The target is Major strawberry allergen Fra a 1.06-like, from Myrtales.

Target sequence: MGVTCFSQEFTTSVSPSRMFKALVLESHNLIPKIVPQGIKSIEFVEGDGGVGSIKQTNFPEGGHFKCLKHRIDAIDTMNFICKYTLIEGDIIFDKLEKVVYEVKFEASSTGGCVCKMTSEYI

Starting binder sequence: MLSEKEIKELIEDAKKLGESVVRKKGRKPSEFSDEEAIFVLMLQMLLPPPYNEKESYEEFKEYLEKNKNQ

Co-folded model of the target and the binder:
């Protein structure tokens, strides 16, 4: 099997635009403050958050994970979609495998948001 | 530029989605902290399969504890 794809959906009462802002646009400013014992920092090691930027997630010392790097492939602020690729990290031991992700925040018929997350080995 | 009020509001928004992720894994809100819920959510967004597919919050939490102590 050369490709593995995984999809999940979650619902929340929060609007799509606010979820997109919290988890995509501002996550590097928010997440390390909330859970420093699990995520030490999130930094742009290339770019400023636009397409082509590389975000590095750093984990606390002493754990199994050191860091992950994701390249932003697409950002759609009109439809609240972000596509990104895991390009480097301790967990990708096979060295040639990359994982492509998409997160999408859609309006729910009940007034909140449906969050759709996919990941796929390529 | 975000104000402190906006930052607090966005944190609460993130927590609400984190709760949904943890509940989908069959856990009650009382069985995890908000920080743990957000951590699980971030791992779902950042880790490759199968690590982002794990069915049990407890199982993944144990994995992290083992690696922390090694």
């Amino acid at each position: 099997m050369g490709v593995t794809c995984f999809s999940q959906e979650f619902t929340t009462s929060v609007s799509p635009s606010r979820m997109f802002k919290a988890l995509v646009l501002e996550s590097h400013n928010l997440i390390p403050k909330i859970v420093p014992q699990g995520i030490k920092s999130i930094e742009f090691v290339e770019g400023d958050g636009g397409v082509g930027s590389i975000k590095q997630t750093n984990f606390p010392e002493g754990g199994h994970f050191k860091c992950l790097k994701h390249r932003i492939d697409a950002i759609d602020t009109m439809n609240f979609i972000c596509k990104y690729t895991l390009i480097e990290g301790d967990i990708i031991f096979d060295k040639l495998e990359k994982v492509v992700y998409e997160v999408k925040f859609e309006a729910s018929s009940t007034g909140g948001c449906v969050c759709k997350m996919t990941s796929e080995y390529i | 530029m975000l104000s402190e009020k906006e930052i607090k509001e966005l944190i609460e928004d993130a927590k609400k989605l984190g709760e949904s992720v943890v509940r989908k894994k069959g856990r009650k809100p009382s069985e995890f902290s908000d920080e743990e819920a957000i951590f699980v959510l971030m791992l779902q967004m950042l880790l490759p399969p199968p690590y982002n597919e794990k069915e049990s919050y407890e199982e993944f939490k144990e994995y992290l504890e083992k690696n922390k102590n090694q």

All structures and binding outcomes described here were predicted computationally rather than measured.

Carrying E to D at position 9 and N to Q at position 52, the first mutant was predicted to bind like the starting design, which remained the template. The shorter D9 gave up a salt bridge to target R18, and Q52 lost a hydrogen bond to target S119. Neither polar contact seemed essential.

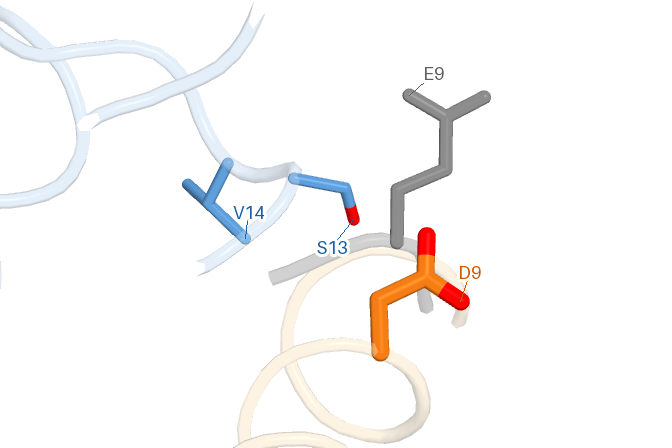
E to D at position 9 near target S13 and V14, with the old binder laid onto the new pose (old side chain gray, new orange, target residues blue). These views use one predicted model apiece and draw its polar contacts as dashes; the discussion ignores those that don't recur across predictions.

The binder with L to A at position 41, M to E at 42 and P to E at 48 was predicted to fall far short of the template. It could not be placed reliably. Binder L41 had rested on target L23, M42 on target I31 and I39, and P48 among target L86, I91, V99 and Y121. Burying acids on such greasy surfaces was probably costly, though the changes could not be separated.

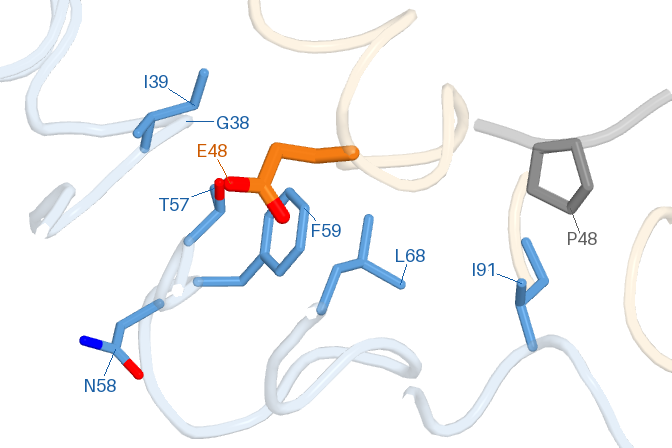
P to E at position 48, laid onto the template's pose, with target residues including F59, L68 and I91.

For L to K at position 10, predicted affinity was far lower than the template's, and no convincing complex emerged. L10, in the binder's first helix, had lain against target K21, A22 and L30. Lysine presumably spoiled that nonpolar packing while bringing a positive charge close to target R18 and K21.

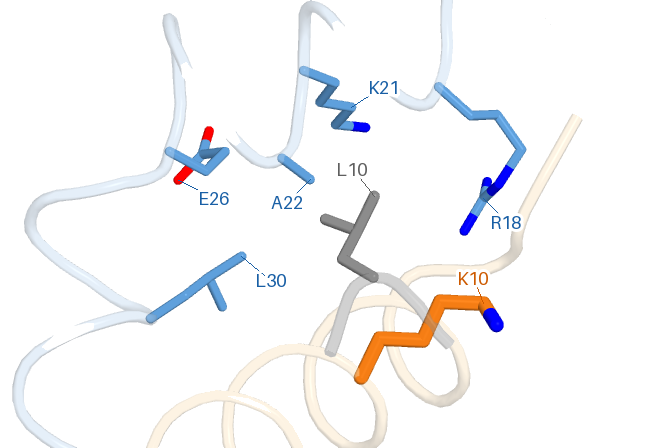
L to K at position 10, laid onto the template's pose, beside target R18, K21, A22 and L30.

Carrying L to T at position 17 and E to R at 35, the binder was expected to bind far worse than the template. Its placement was uncertain. Binder L17 had nestled among target F10, T12, M19 and C115, a pocket that a small, polar threonine would fill poorly. Binder E35 had touched target V35, and its charge reversal may also have contributed.

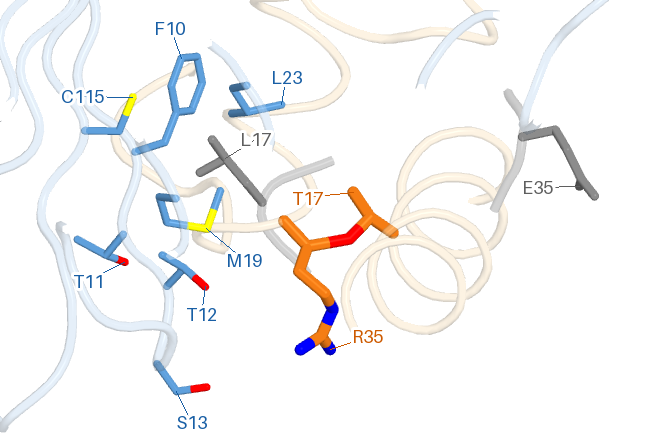
L to T at position 17 and E to R at 35, laid onto the template's pose, with target residues including F10, T12, M19 and C115.

The mutant with I to S at position 7 and L to P at 46 badly underperformed the template in the prediction, with no dependable pose. Binder I7 had covered target L30. L46, ending the binder's second helix, had contacted target T57 and H70 and hydrogen bonded through its backbone to target H70 and Y101. Proline could have distorted that turn, while serine offered little nonpolar surface.

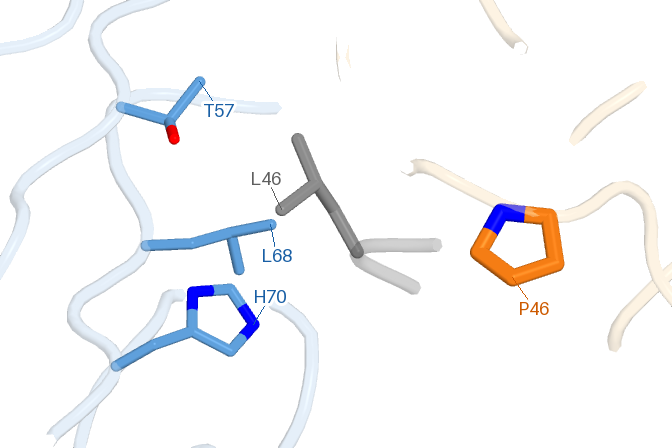
L to P at position 46, laid onto the template's pose, near target T57, L68 and H70.

With Q to K at position 44, computed affinity rose, and this mutant became the template. Binder Q44 had only grazed target Q8 and M117, whereas K44 lay against target F10, probably helped by its longer hydrocarbon stem. The binder also shifted: its L10 reached target E26, I11 replaced I7 on target L30, and L17 met target L23. The benefit may have come partly from this reseating.

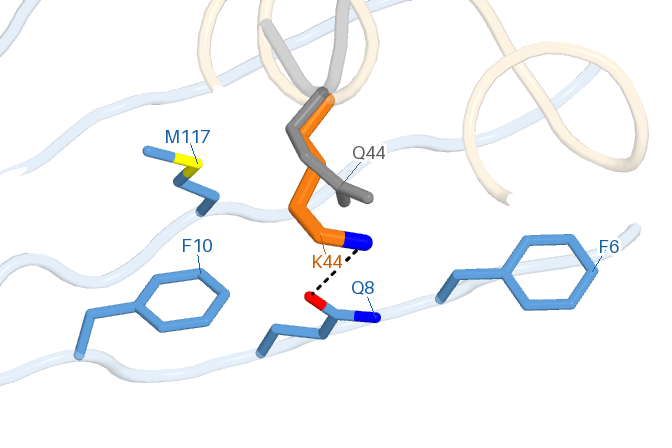
Q to K at position 44, with target F6, Q8, F10 and M117.

Carrying K to W at position 16 and K to R at 61, the binder was predicted to bind worse than the template. Binder K16 had leaned on target V14, and K61, in the third helix, had formed a salt bridge with target E61. Neither replacement kept a lasting contact, even though arginine preserved the charge. The pose moved, pulling binder L10 off target K21 and A22.

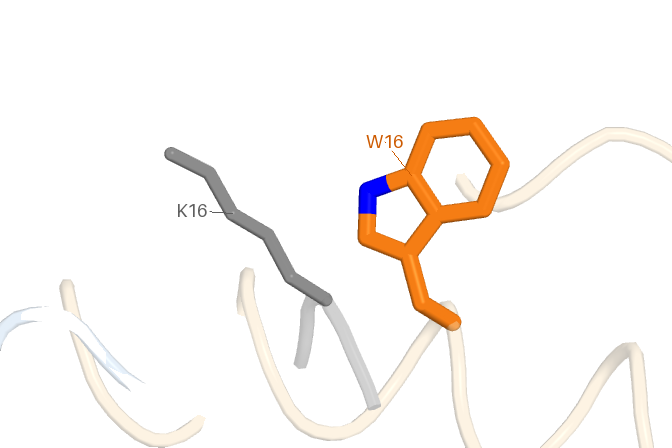
K to W at position 16, with the old binder laid onto the new pose and no target residue close enough to draw.

The binder with M to I at position 42 and K to E at 61 also trailed the template in modelled binding. The shorter, branched I42 kept target I31 but no longer reached target I39. At binder position 61, an acid replaced the salt bridge partner of target E61, inviting repulsion. Either could explain the decline, and binder L10 again slid off target K21 and A22.

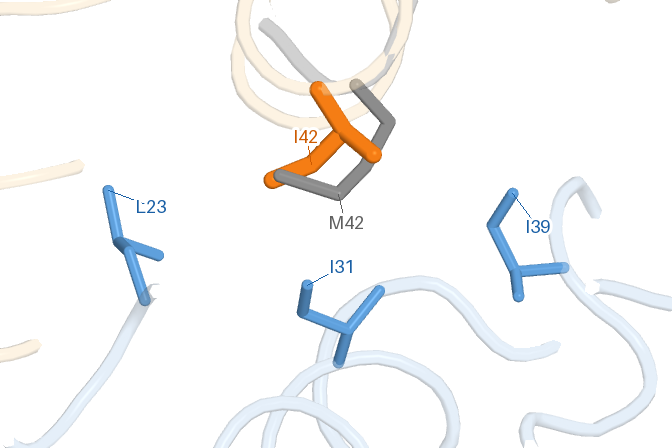
M to I at position 42, with target L23, I31 and I39.

For L to K at position 17 together with L to N at 46, expected affinity was far below the template's, and the binder found no reliable position. Its L17 had been lodged among target T12, M19, L23 and C115, and its L46 against target T57 and H70. Polar groups at these packed sites would probably shed water with little in return. The same positions had already changed in separate, much weaker mutants, though never alone.

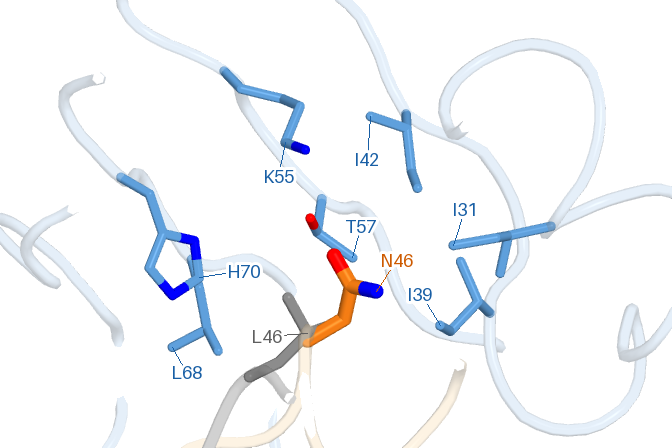
L to N at position 46, with target residues including I39, T57, L68 and H70.

Carrying L to F at position 10, M to I at 45 and E to D at 65, the mutant was computed to bind less well than the template. In a shifted pose, binder F10 met target M19 instead of K21, A22, E26 and L30. Binder I45 kept its backbone hydrogen bond to target Y84 but lost methionine's packing on target L23 and M117, suggesting that shape mattered as well as hydrophobicity. Binder D65 lost only a glancing contact with target H64.

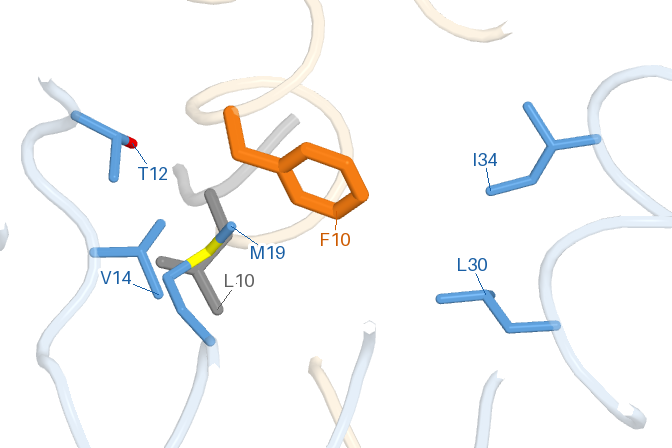
L to F at position 10, with the old binder laid onto the new pose, near target M19, L30 and I34.

The binder with A to W at position 14 was predicted to underperform the template by a wide margin. Alanine had scarcely reached target M19, A22, L23 and I34, and tryptophan made real contact with the last three. But the binder moved, its L10 leaving target K21, I11 leaving target L30 and K24 losing a hydrogen bond to the backbone of target E9. The ring was probably too large to fit without displacing the helix.

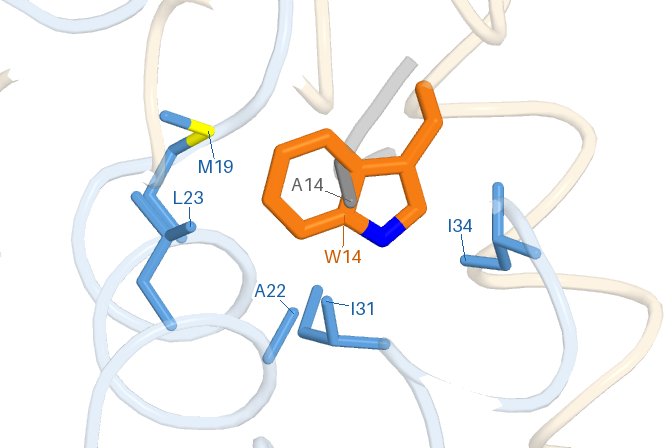
A to W at position 14, with target M19, A22, L23, I31 and I34.

With K to L at position 24, L to M at 41 and P to K at 48, predicted affinity dropped far below the template's. No trustworthy complex formed. Binder K24 had lain on target F10 and hydrogen bonded to the backbone of target E9, a bond that a leucine side chain cannot make. Binder P48 had sat against target V99 and Y121, where lysine would add charge and loosen the loop. Replacing binder L41, on target L23, looked the mildest change, though none was isolated.

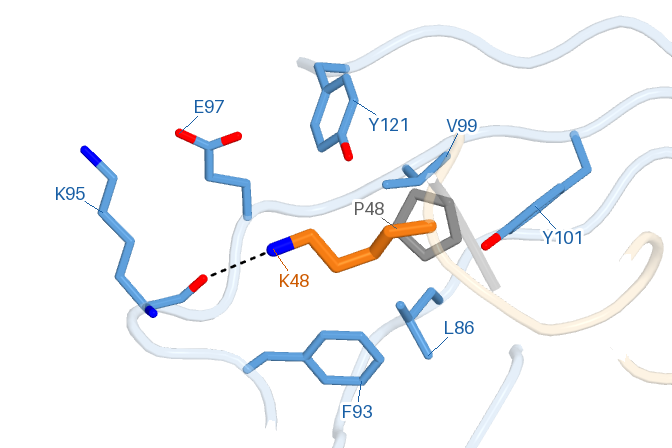
P to K at position 48, with target residues including L86, V99, Y101 and Y121.

Carrying F to L at position 32 and F to V at 60, the binder was expected to bind worse than the template. Binder position 32 had no lasting target contact either way, and V60 still touched target F65, as phenylalanine had. Elsewhere, binder I38 left target I31 and Y57 left target G38. The contacts gave no clear explanation, though removing aromatic rings might have loosened the binder's own fold.

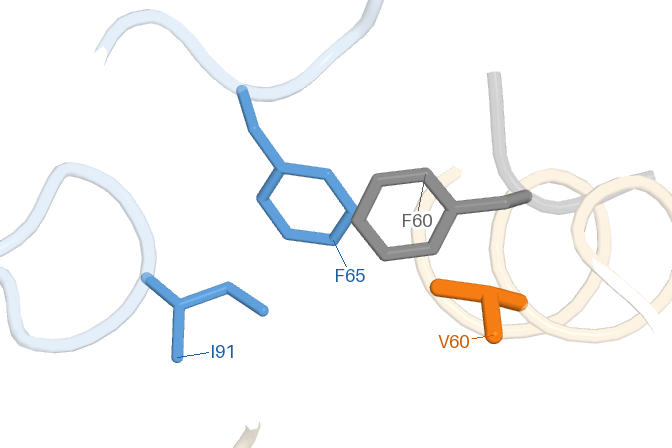
F to V at position 60, with target F65 and I91.

The mutant with A to I at position 14, K to D at 16 and A to I at 37 was predicted to outbind the template, and replaced it. Binder I14 fitted against target A22, L23, L30 and I31, apparently filling space that alanine left empty and tryptophan overfilled. Binder D16 stayed on target V14 and added hydrogen bonds to target T12 and the backbone of S13. Binder position 37 remained off the interface. The first two changes were the likelier contributors, but all three came together and were kept.

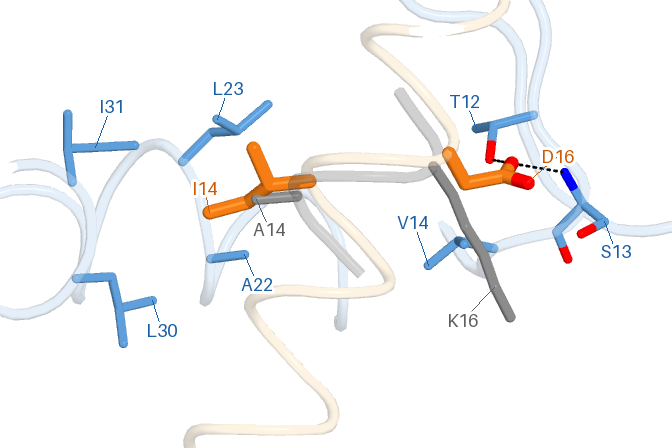
A to I at position 14 and K to D at 16, with target T12, S13, V14, A22, L23, L30 and I31.

For L to V at position 10 with L to Q at 41, computed affinity was similar to that of the template, which stayed. Binder V10 held target L30 but not K21 or A22, and Q41 only brushed target L23 and M117. Binder Y57 gained contacts with target F59 and P60, perhaps compensating. Position 10 thus seemed to accept a smaller aliphatic residue, and leucine at 41 looked dispensable here.

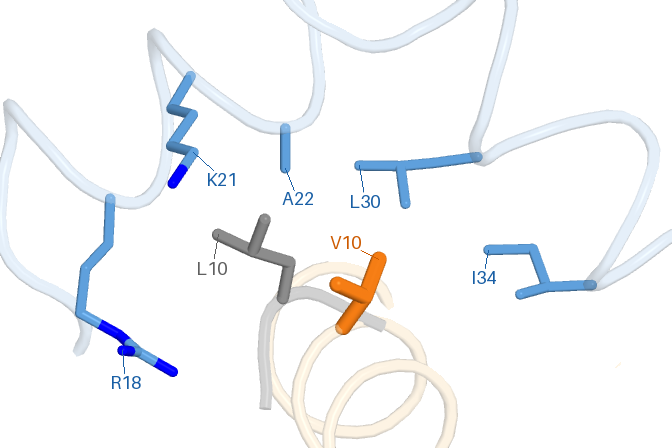
L to V at position 10, with target R18, K21, A22, L30 and I34.

Carrying E to I at position 9 and Y to F at 57, the binder was predicted to bind better and became the template. Binder position 9 only skimmed target R18 before and after. Binder Y57 had touched target G38, while F57 spread across target Q37, G38 and P60, and nearby binder F60 picked up target F59. Losing the hydroxyl may have let the ring settle against these loops, although a contribution from I9 could not be excluded.

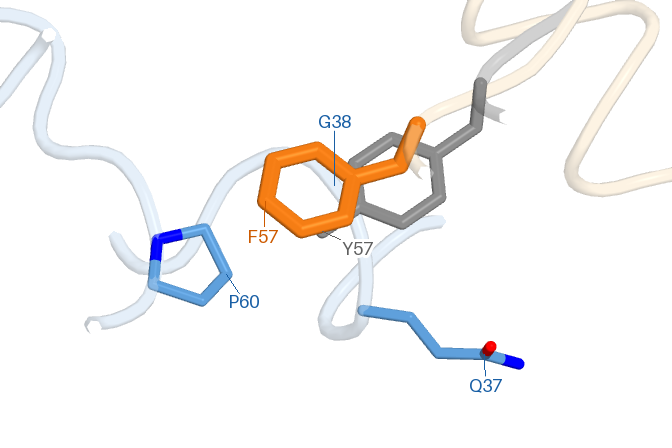
Y to F at position 57, with target Q37, G38 and P60.

The binder with I to Y at position 7 matched the template in predicted binding, and the change was not kept. Tyrosine preserved isoleucine's contact with target L30 and also reached target K33. The site apparently had room for a ring but gained little from it.

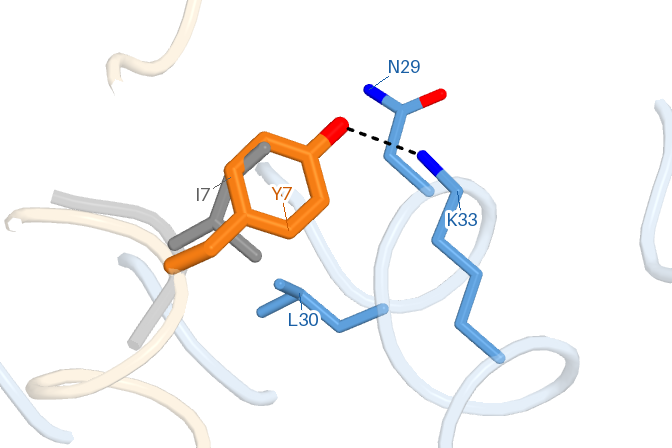
I to Y at position 7, with target N29, L30 and K33.

The best design combined binder I9, I14, D16, I37, K44 and F57. It had a confidently modelled interface and was predicted to bind far better than the starting design.

Final binder sequence: MLSEKEIKILIEDIKDLGESVVRKKGRKPSEFSDEEIIFVLMLKMLLPPPYNEKESFEEFKEYLEKNKNQ

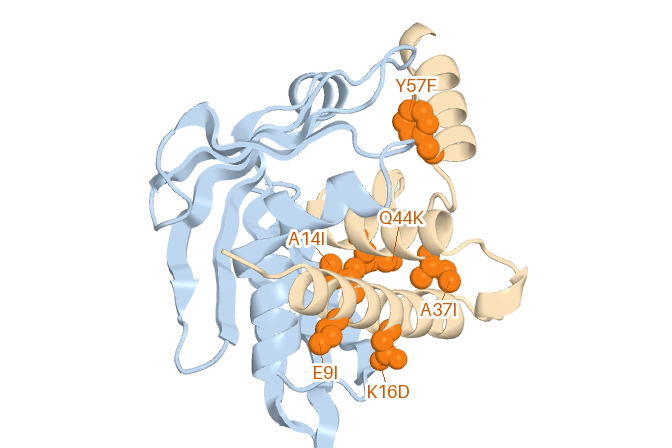
The whole final complex, with the target pale blue, the binder pale orange and side chains that differ from the start as orange spheres.

For this target, the predictions favored a hydrophobic interface of well-fitted side chains. In the binder's first helix, that meant leucine or valine at 10 against target L30, isoleucine at 14 against target A22, L23 and I31, and leucine at 17 against target M19 and C115. In the second helix and following loop, they favored keeping binder M42 on target I31 and I39, M45 on target L23 and M117, L46 at target H70, and P48 on target V99 and Y121. In the third helix, they favored phenylalanines at 57 and 60 against the target loops bearing G38, F59 and F65.

Polar residues were favored along the target's E9 to V14 stretch and nearby Q8: binder D16 and K24 for hydrogen bonds, and K44, which lay on target F10 and finally also hydrogen bonded to target Q8. Binder K61 seemed worth keeping, while positions 7, 9, 41 and 52 tolerated some change.

The predictions argued most directly against lysine at binder position 10 and tryptophan at 14. On the weaker evidence of combined changes, they also discouraged polar or charged residues at 17, 42, 46 and 48, proline at 46, a ring at 10 or 16, and isoleucine in place of either interface methionine.